User: How can an antibody grip a site where greasy helical surface lies beside loops carrying a tyrosine, charged side chains and open backbone? It has to cover the nonpolar parts without stranding the polar ones. The target is an archaeal dinitrogenase iron-molybdenum cofactor biosynthesis domain-containing protein.

Target: MRVKIAIPVKDNEGLESVISDVFSRAKYFFIGELEKERLVESSIIENEYTSLEYGAGPLVIKMLKDKGVKVVATREIGMGASSLLKSYGIKRIQASEGTTVKELIKLIQREL

Starting antibody Fv: VH: EVQLVESGGGLVKPGGSLKLSCTASGFTLRNSPMSWVRQTPEKRLEWVAFIDNKVNFEYYPDTVKGRFTISRDNAENTLYLQMSSLKSEDTAIYYCARLGSKLKMYWGLGTTLTVSS VL: DIQMTQSPSSLSASLGGRVTITCKASQDIHKYLAWYQHKPGKGPRLLIHYASSLQPGIPSRFSGSGSGRDYSFSISNLEPEDVATYYCLQPLDFDSFGAGTKLELK

Backbone model:
């Protein structure tokens, strides 16, 4: 069974992209599909909500839900964002600063 | 000129109900995501409801989930917040806000709810 | 929610003077902090985003700085049109405002 994941990233460097310091204001999102222990599809999308004056959290999380995302890896986030992710059944894995997408996929796979 | 005017605030006893209104002018309400935001006596602003303009999606934080309902009447260009089972912690100034604007955030003037016995 | 503590609640200063307002966040907000000006009868106006980035058309006598949890906003060379209430806002996932600082001229 495939599990869709999302990782907010600073740049568009594929698996070498680095996790963003922030979630809803990240410049890009890495979107991937994991099947068992393999990444079978992936893309990086621009975050259309990064320049909103406010309200980015609900809109980004809804976008991820609508894309079928089941797992996100993030840095520190506020309780509101954590609560909304949980309400949608999206599992959140906390990551360290400077972690690459490649490293985060391994962390997510351990939690599956 | 974009304007948002809230009304319907007042004094309510704990357990009571109240419906707030926000009349929009200068834009079509259905084309923007909208929210209700409250300013607590401690002066913090808190989100209490969100409604998407593109799909049927509403969000409520756990503090008000099940008690508050956001809705809109596109024909009247009006946003609503129906509140029930009110608690003293719900005492606040309630603002209607336009979301999803590319470069601007628009606020109403606020309407005050006091929940006191 | 990320709490914003804004100080002071009010200020009184002379024309041509300088004032400084601070905001402290309850957690690291990574410079995602904005400063707004609000005048009676007008909607809030965004002055500064990302802690220090001046919006187009905003005079350079407005400035912001900070990182982590601690942020500052200053107005130098005060002018009569600067009489307003000023707010900080963290616009991360779920937005939080400071309580505001009312600026008056002596």
């Amino acid at each position: 069974m495939r599990v869709k994941i999302a990782i907010p990233v600073k740049d568009n460097e594929g698996l070498e992209s680095v996790i963003s310091d922030v979630f809803s204001r990240a410049k890009y999102f890495f979107i991937g599909e994991l099947e068992k222990e393999r990444l079978v599809e992936s893309s990086i999308i621009e975050n259309e909500y990064t320049s909103l004056e406010y309200g980015a959290g609900p809109l980004v999380i809804k976008m991820l839900k609508d894309k079928g995302v089941k797992v996100v890896a993030t840095r520190e986030i506020g309780m509101g964002a954590s609560s909304l992710l949980k309400s949608y059944g999206i599992k959140r894995i906390q990551a360290s600063e400077g972690t690459t997408v490649k490293e985060l996929i391994k962390l997510i796979q351990r939690e599956l | 000129e974009v304007q948002l005017v809230e009304s319907g605030g007042g004094l309510v006893k704990p357990g009571g109900s109240l419906k707030l209104s926000c009349t929009a002018s200068g834009f079509t309400l259905r084309n923007s995501p909208m929210s209700w935001v409250r300013q607590t006596p401690e002066k913090r602003l808190e989100w209490v409801a969100f409604i998407d303009n593109k799909v049927n999606f509403e969000y409520y934080p756990d503090t008000v989930k099940g008690r508050f309902t956001i809705s809109r009447d596109n024909a009247e260009n009006t946003l609503y917040l129906q509140m029930s089972s009110l608690k003293s912690e719900d005492t606040a100034i309630y603002y209607c806000a336009r979301l999803g604007s590319k470069l601007k955030m628009y606020w109403g003037l606020g309407t005050t709810l006091t929940v006191s016995s | 929610d990320i709490q914003m503590t804004q100080s002071p609640s009010s200020l009184s200063a002379s024309l041509g003077g300088r004032v400084t307002i601070t905001c402290k966040a309850s957690q690291d907000i990574h410079k995602y902090l904005a400063w707004y000006q609000h005048k009676p009868g007008k909607g809030p106006r965004l002055l500064i985003h990302y802690a220090s980035s001046l919006q187009p058309g905003i005079p350079s006598r407005f400035s912001g700085s900070g990182s982590g949890r601690d942020y500052s906003f200053s107005i130098s060379n005060l002018e009569p049109e600067d009489v307003a209430t000023y707010y900080c806002l963290q616009p991360l996932d779920f937005d939080s405002f400071g309580a505001g600082t009312k600026l008056e001229l002596k």

Advisor: The structures and binding changes here are computed, not measured, and reflect how a model judges each mutant's interface. Numbering is sequential along each chain. Antibody residues carry HC or LC, for heavy or light chain, and unprefixed residues are the target's. Each mutant is compared with the parent sequence, the best design so far.

User: What does HC P33->N + HC L99->I + HC S101->F + HC L103->K do?

Advisor: HC L99 rests against target Y54, while HC P33, HC S101 and HC L103 graze L59, L52 and E53, respectively. Predicted affinity rises, and this becomes the parent sequence. HC I99 still meets Y54 and HC K103 grazes E53, but the other new residues find no lasting partner. The contacts do not explain the gain.

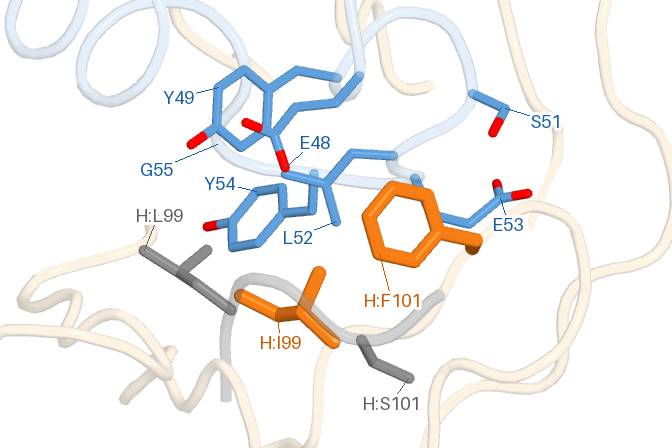
HC L99->I and HC S101->F near target L52, E53 and Y54, with old side chains gray, new ones orange and target residues blue. In every panel, a dashed line is a polar contact in that particular model; the discussion ignores those that don't recur across predictions.

User: And HC I99->A + HC F101->T + HC K103->G?

Advisor: Of these, only HC I99 has a firm contact, with Y54. The mutant comes out behind in the prediction. HC A99 still touches Y54, and backbone hydrogen bonds form to Y54 and E53, but LC D95 loses its bond to G55. Alanine and glycine may leave the loop too flexible.

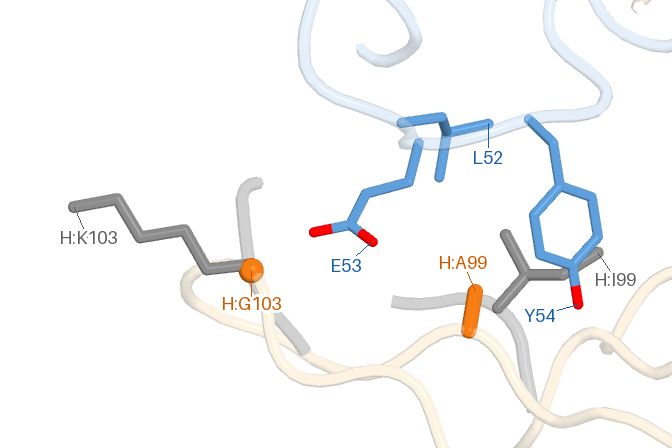
HC I99->A and HC K103->G beside target L52, E53 and Y54.

User: What about LC Y32->S alone?

Advisor: The tyrosine lies against target V22 and R25. Replacing it is predicted to weaken binding greatly. Serine hardly reaches either residue, suggesting that the ring supplies valuable cover for the valine and the long arginine side chain.

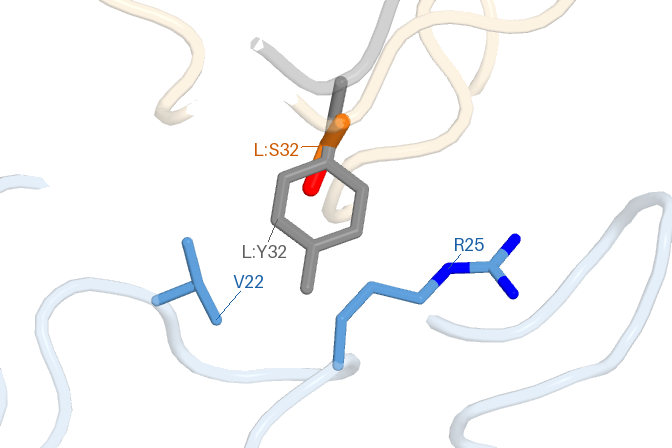
LC Y32->S beside target V22 and R25.

User: How does HC F57->Y + HC F101->Y + LC F94->K fare?

Advisor: HC F57 touches P58 and K62, HC F101 has no stable partner, and LC F94 sits among P58, G80, A81 and L84. The predicted effect is strongly negative, and no reliable binding arrangement emerges. A lysine charge in that nonpolar patch is a plausible cause, though it is not tested alone.

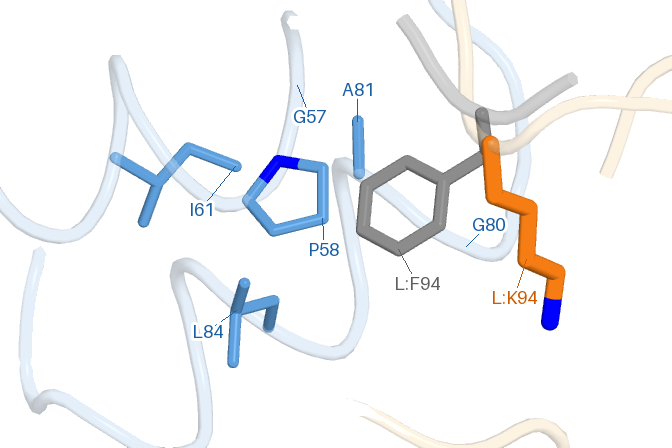
LC F94->K overlaid on the parent's pose, near target P58, G80, A81 and L84.

User: What happens with HC F101->Y + LC H30->N + LC L92->P + LC F94->Y?

Advisor: LC H30 touches D21 and V22, LC L92 touches V22 and bonds to R25 through its backbone, and LC F94 occupies the helical patch. HC F101 is unengaged. Predicted affinity falls sharply. The placement is too uncertain to read contacts, but proline could distort the light-chain loop, and a hydroxyl may suit the patch poorly.

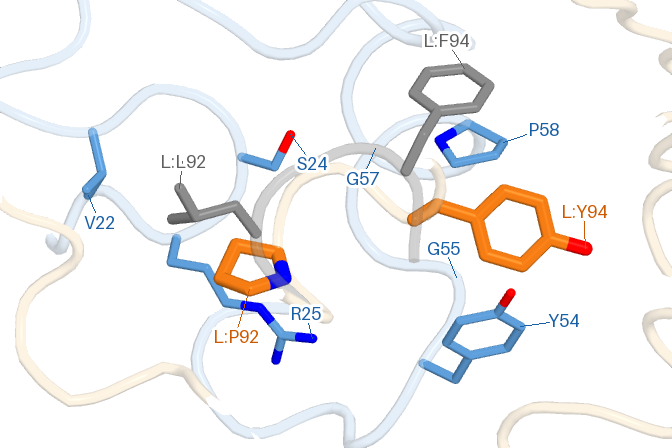
LC F94->Y and LC L92->P with target V22, R25, G57 and P58.

User: And HC Y59->N + HC K102->R + LC Y32->F + LC L92->I?

Advisor: HC Y59 covers P58 and L84, HC K102 has no regular partner, and both light-chain residues engage V22 and R25. The combination is predicted to be deleterious. LC F32 keeps its contacts, but HC N59 misses L84 and LC I92 lacks the backbone bond to R25. Either loss could contribute.

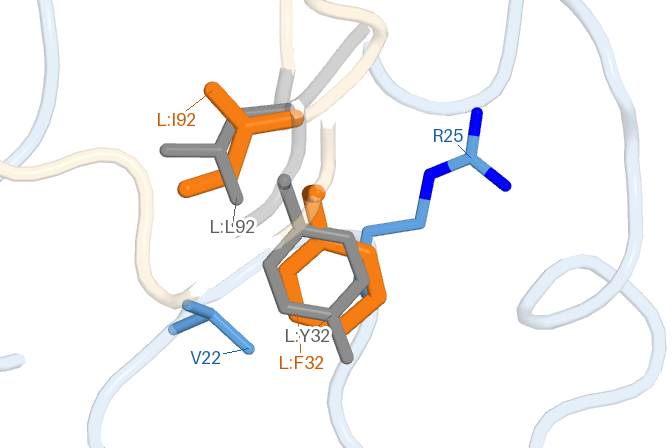
LC L92->I and LC Y32->F beside target V22 and R25.

User: What comes of HC F57->M + HC K102->L + LC P91->E?

Advisor: HC F57 leans on P58 and K62, HC K102 is unengaged, and the LC P91 backbone bonds to R25. This mutant comes out far behind in the prediction, with no dependable pose. Losing the ring, or bringing a carboxylate near target E53, might be responsible.

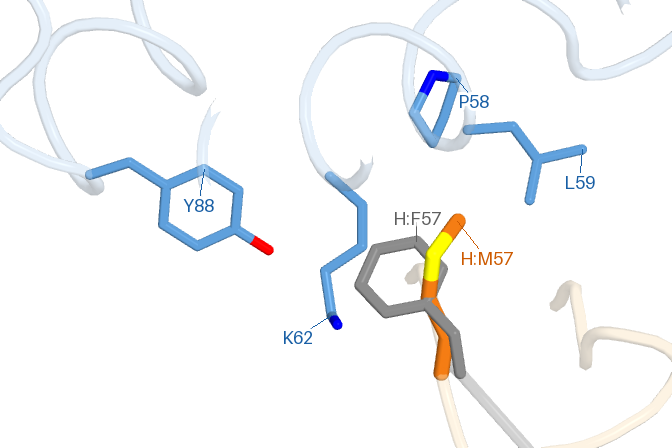
HC F57->M overlaid on the parent's pose, near target P58, L59, K62 and Y88.

User: What about LC D95->L alone?

Advisor: The aspartate lies against Y54 and hydrogen-bonds to the G55 backbone. The mutation is predicted to strengthen binding and joins the parent sequence. Leucine gives up that bond but stays on Y54, while LC P91 gains contact with Y54 and LC F94 with I61. A nonpolar neighbor probably suits the target's ring better than a charge that must shed water.

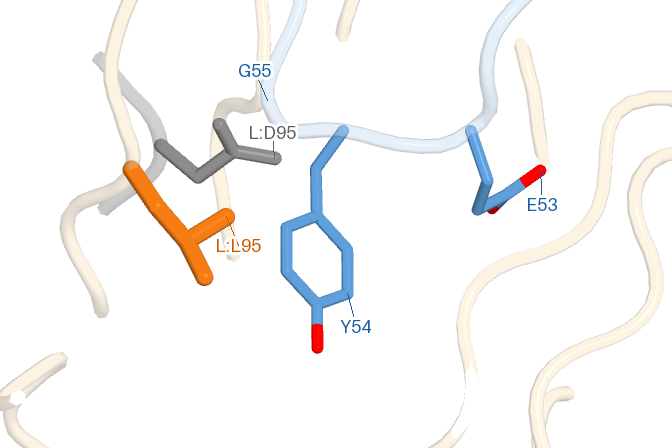
LC D95->L beside target E53, Y54 and G55.

User: How does HC S32->Y + HC M105->G + LC P91->R fare?

Advisor: HC M105 and LC P91 both touch Y54, the latter also bonding to R25, while HC S32 has no lasting contact. The predicted effect is positive, and all three mutations are carried forward. LC R91 keeps the backbone bond to R25 and adds a hydrogen bond to the E53 backbone, despite the nearby positive charge of R25. Neither new heavy-chain residue engages the target, but HC N33 now touches and hydrogen-bonds to Y54. The target loop may be settling in more snugly, though no single mutation can take the credit.

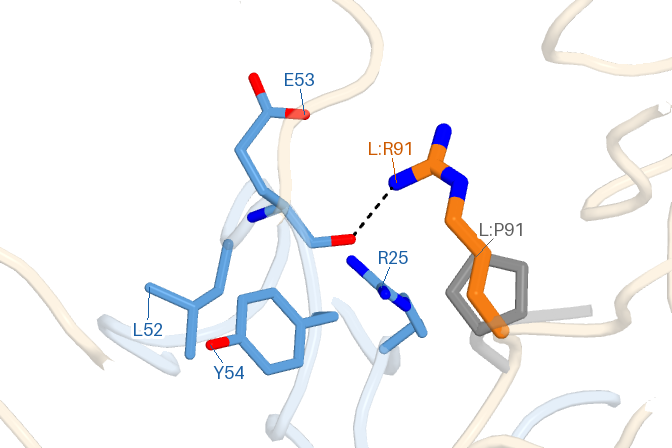
LC P91->R among target R25, L52, E53 and Y54.

User: What does LC Y32->S do in this parent sequence?

Advisor: Here the tyrosine rests only on R25. Predicted affinity falls, less steeply than before. Serine makes no stable contact, while LC R91 picks up contacts with R25 and the L52 backbone, which may partly compensate.

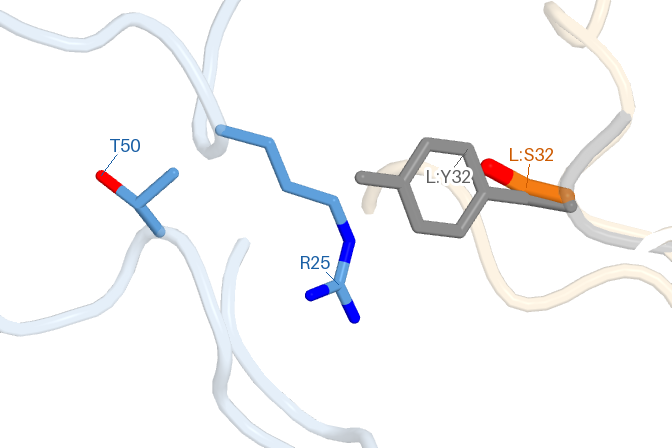
LC Y32->S near target R25 and T50.

User: And HC F57->S + HC K102->H + HC K103->H?

Advisor: HC F57 now spans P58, L59 and K62, and both lysines bond to E53 through their backbones. The set is predicted to be strongly deleterious. HC S57 reaches only K62, and although HC H102 bonds to S51, both E53 bonds disappear and HC N33 releases Y54. The hold on helix and loop alike seems to suffer.

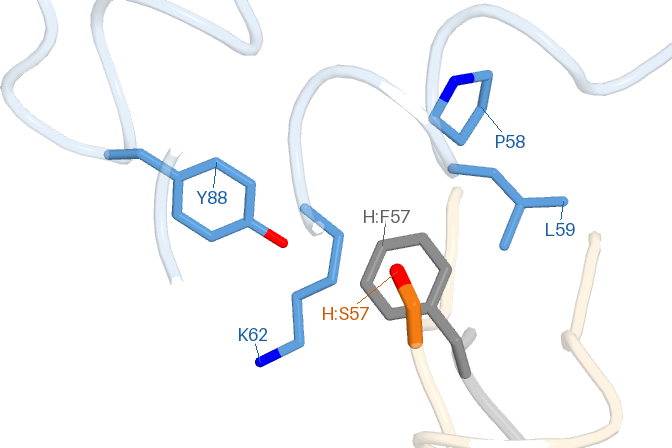
HC F57->S beside target P58, L59, K62 and Y88.

User: What happens with HC S35->R + HC F50->L + HC F57->L + HC Y59->F?

Advisor: HC S35 hydrogen-bonds to Y54, and the three rings together cover Y54, G55, P58, L59, K62 and L84. Predicted affinity falls steeply, and the model cannot settle on a complex. Arginine may crowd Y54 while the leucines thin the aromatic cover.

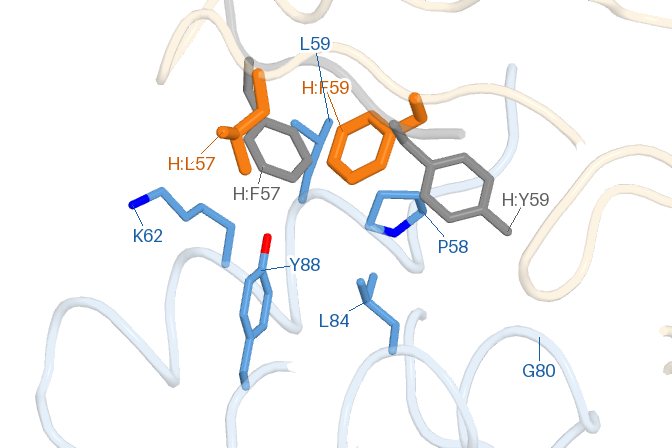
HC F57->L and HC Y59->F near target P58, L59, K62 and L84.

User: What about HC Y59->S alone?

Advisor: This tyrosine bridges P58 and L84. The predicted effect is negative. Serine keeps P58 but misses L84, as asparagine does, and HC W47 loses Y54 and P58. Although LC F94 picks up L84, a long side chain here appears useful for spanning the two helices.

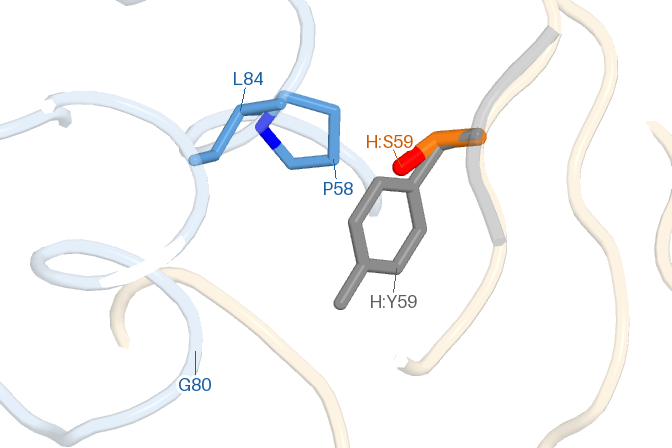
HC Y59->S beside target P58, G80 and L84.

User: How does HC N33->S + HC K103->P + LC Y32->L fare?

Advisor: HC N33 holds Y54, the HC K103 backbone bonds to E53, and LC Y32 lies on R25. These mutations are predicted to weaken binding substantially. LC L32 still meets R25, but HC S33 leaves Y54 and HC P103 leaves E53, which now bonds to HC G100. Proline lacks a backbone NH and may reshape the loop, though its share of the loss is unclear.

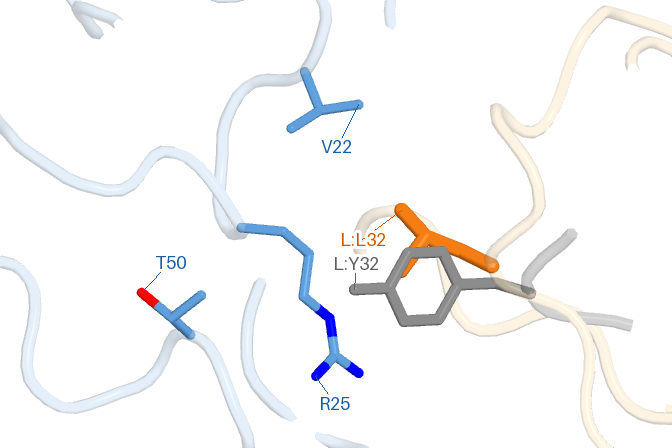
LC Y32->L near target V22, R25 and T50.

User: And HC F50->I + HC I99->F + HC G100->L + LC L95->M?

Advisor: HC F50 covers Y54, G55 and L59, HC I99 and LC L95 flank Y54, and HC G100 grazes E53. The mutant comes out far behind in the prediction. HC I50, HC F99 and LC M95 all touch Y54, but HC I50 misses G55 and L59, and HC N33 and HC W47 lose Y54. The pocket probably depends on shape as well as greasiness.

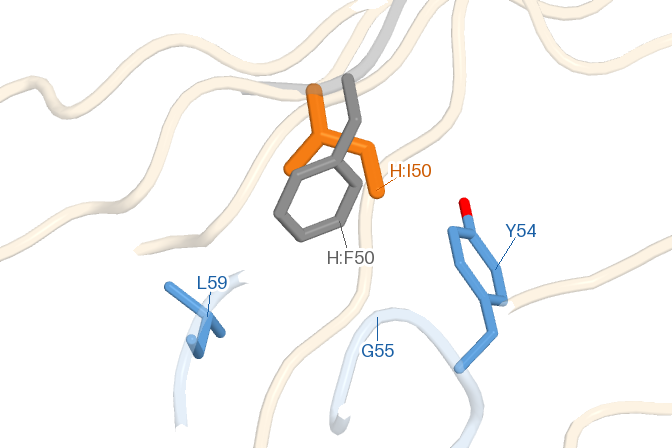
HC F50->I beside target Y54, G55 and L59.

User: What does HC I99->W do alone?

Advisor: Isoleucine sits against Y54. The swap is predicted to be deleterious. Tryptophan also touches Y54, and HC M34 gains a backbone bond to it, while LC Q27 loses a bond to the E76 backbone. These contacts offer no clear explanation, though the large ring may fit less well.

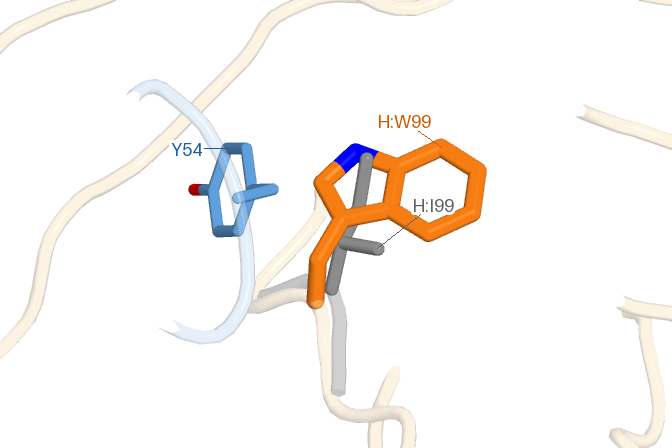
HC I99->W beside target Y54.

User: What comes of HC N33->T + HC S35->G + LC Y32->F + LC R91->Q?

Advisor: Both heavy-chain residues hydrogen-bond to Y54, LC Y32 touches R25, and LC R91 bonds to R25 and E53. Predicted affinity falls. The light-chain replacements preserve those contacts, and LC Q91 adds one with Y54, but HC T33 and HC G35 no longer bond to it. Losing these polar partners is a plausible cause.

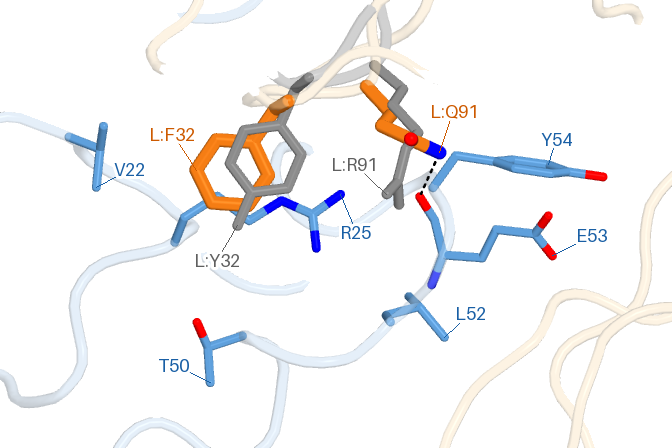
LC R91->Q and LC Y32->F near target R25, E53 and Y54.

User: Which design leads overall?

Advisor: The one carrying HC S32->Y + HC P33->N + HC L99->I + HC S101->F + HC L103->K + HC M105->G + LC P91->R + LC D95->L. It comes out far ahead of the start in the prediction, with a confidently modelled interface.

Final design: VH: EVQLVESGGGLVKPGGSLKLSCTASGFTLRNYNMSWVRQTPEKRLEWVAFIDNKVNFEYYPDTVKGRFTISRDNAENTLYLQMSSLKSEDTAIYYCARIGFKKKGYWGLGTTLTVSS VL: DIQMTQSPSSLSASLGGRVTITCKASQDIHKYLAWYQHKPGKGPRLLIHYASSLQPGIPSRFSGSGSGRDYSFSISNLEPEDVATYYCLQRLDFLSFGAGTKLELK

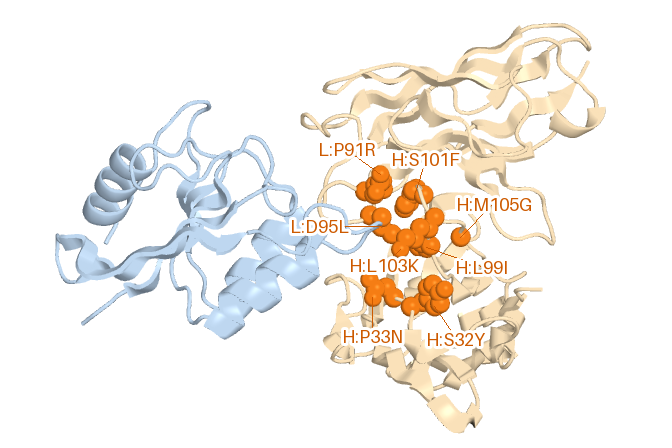
The whole final complex, with the target pale blue, the binder pale orange and side chains that differ from the start as orange spheres.

User: So what does this target want from a binder?

Advisor: The predictions favor a fitted pocket around target Y54, with aromatic walls at HC W47 and HC F50, medium aliphatic side chains at HC I99 and LC L95, and hydrogen bonds from HC S35 and the HC N33 backbone. Leucine at LC 95 is the only gain isolated by a single mutation. Next door, E53 bonds to LC R91 and to the backbone of HC 101 to 103.

On the helices, the predictions favor rings at HC F57, HC Y59 and LC F94 around P58. Across V22 to R25, they favor keeping the ring of LC Y32, alongside LC L92 and the hydrogen bonds of LC D93, which is never varied.

Single mutations argue against serine at LC 32 or HC 59, tryptophan at HC 99 and aspartate at LC 95. With less certainty, the combined mutants argue against a charge at LC 94, proline at LC 92 or HC 103, and removing the rings at HC 50 or HC 57.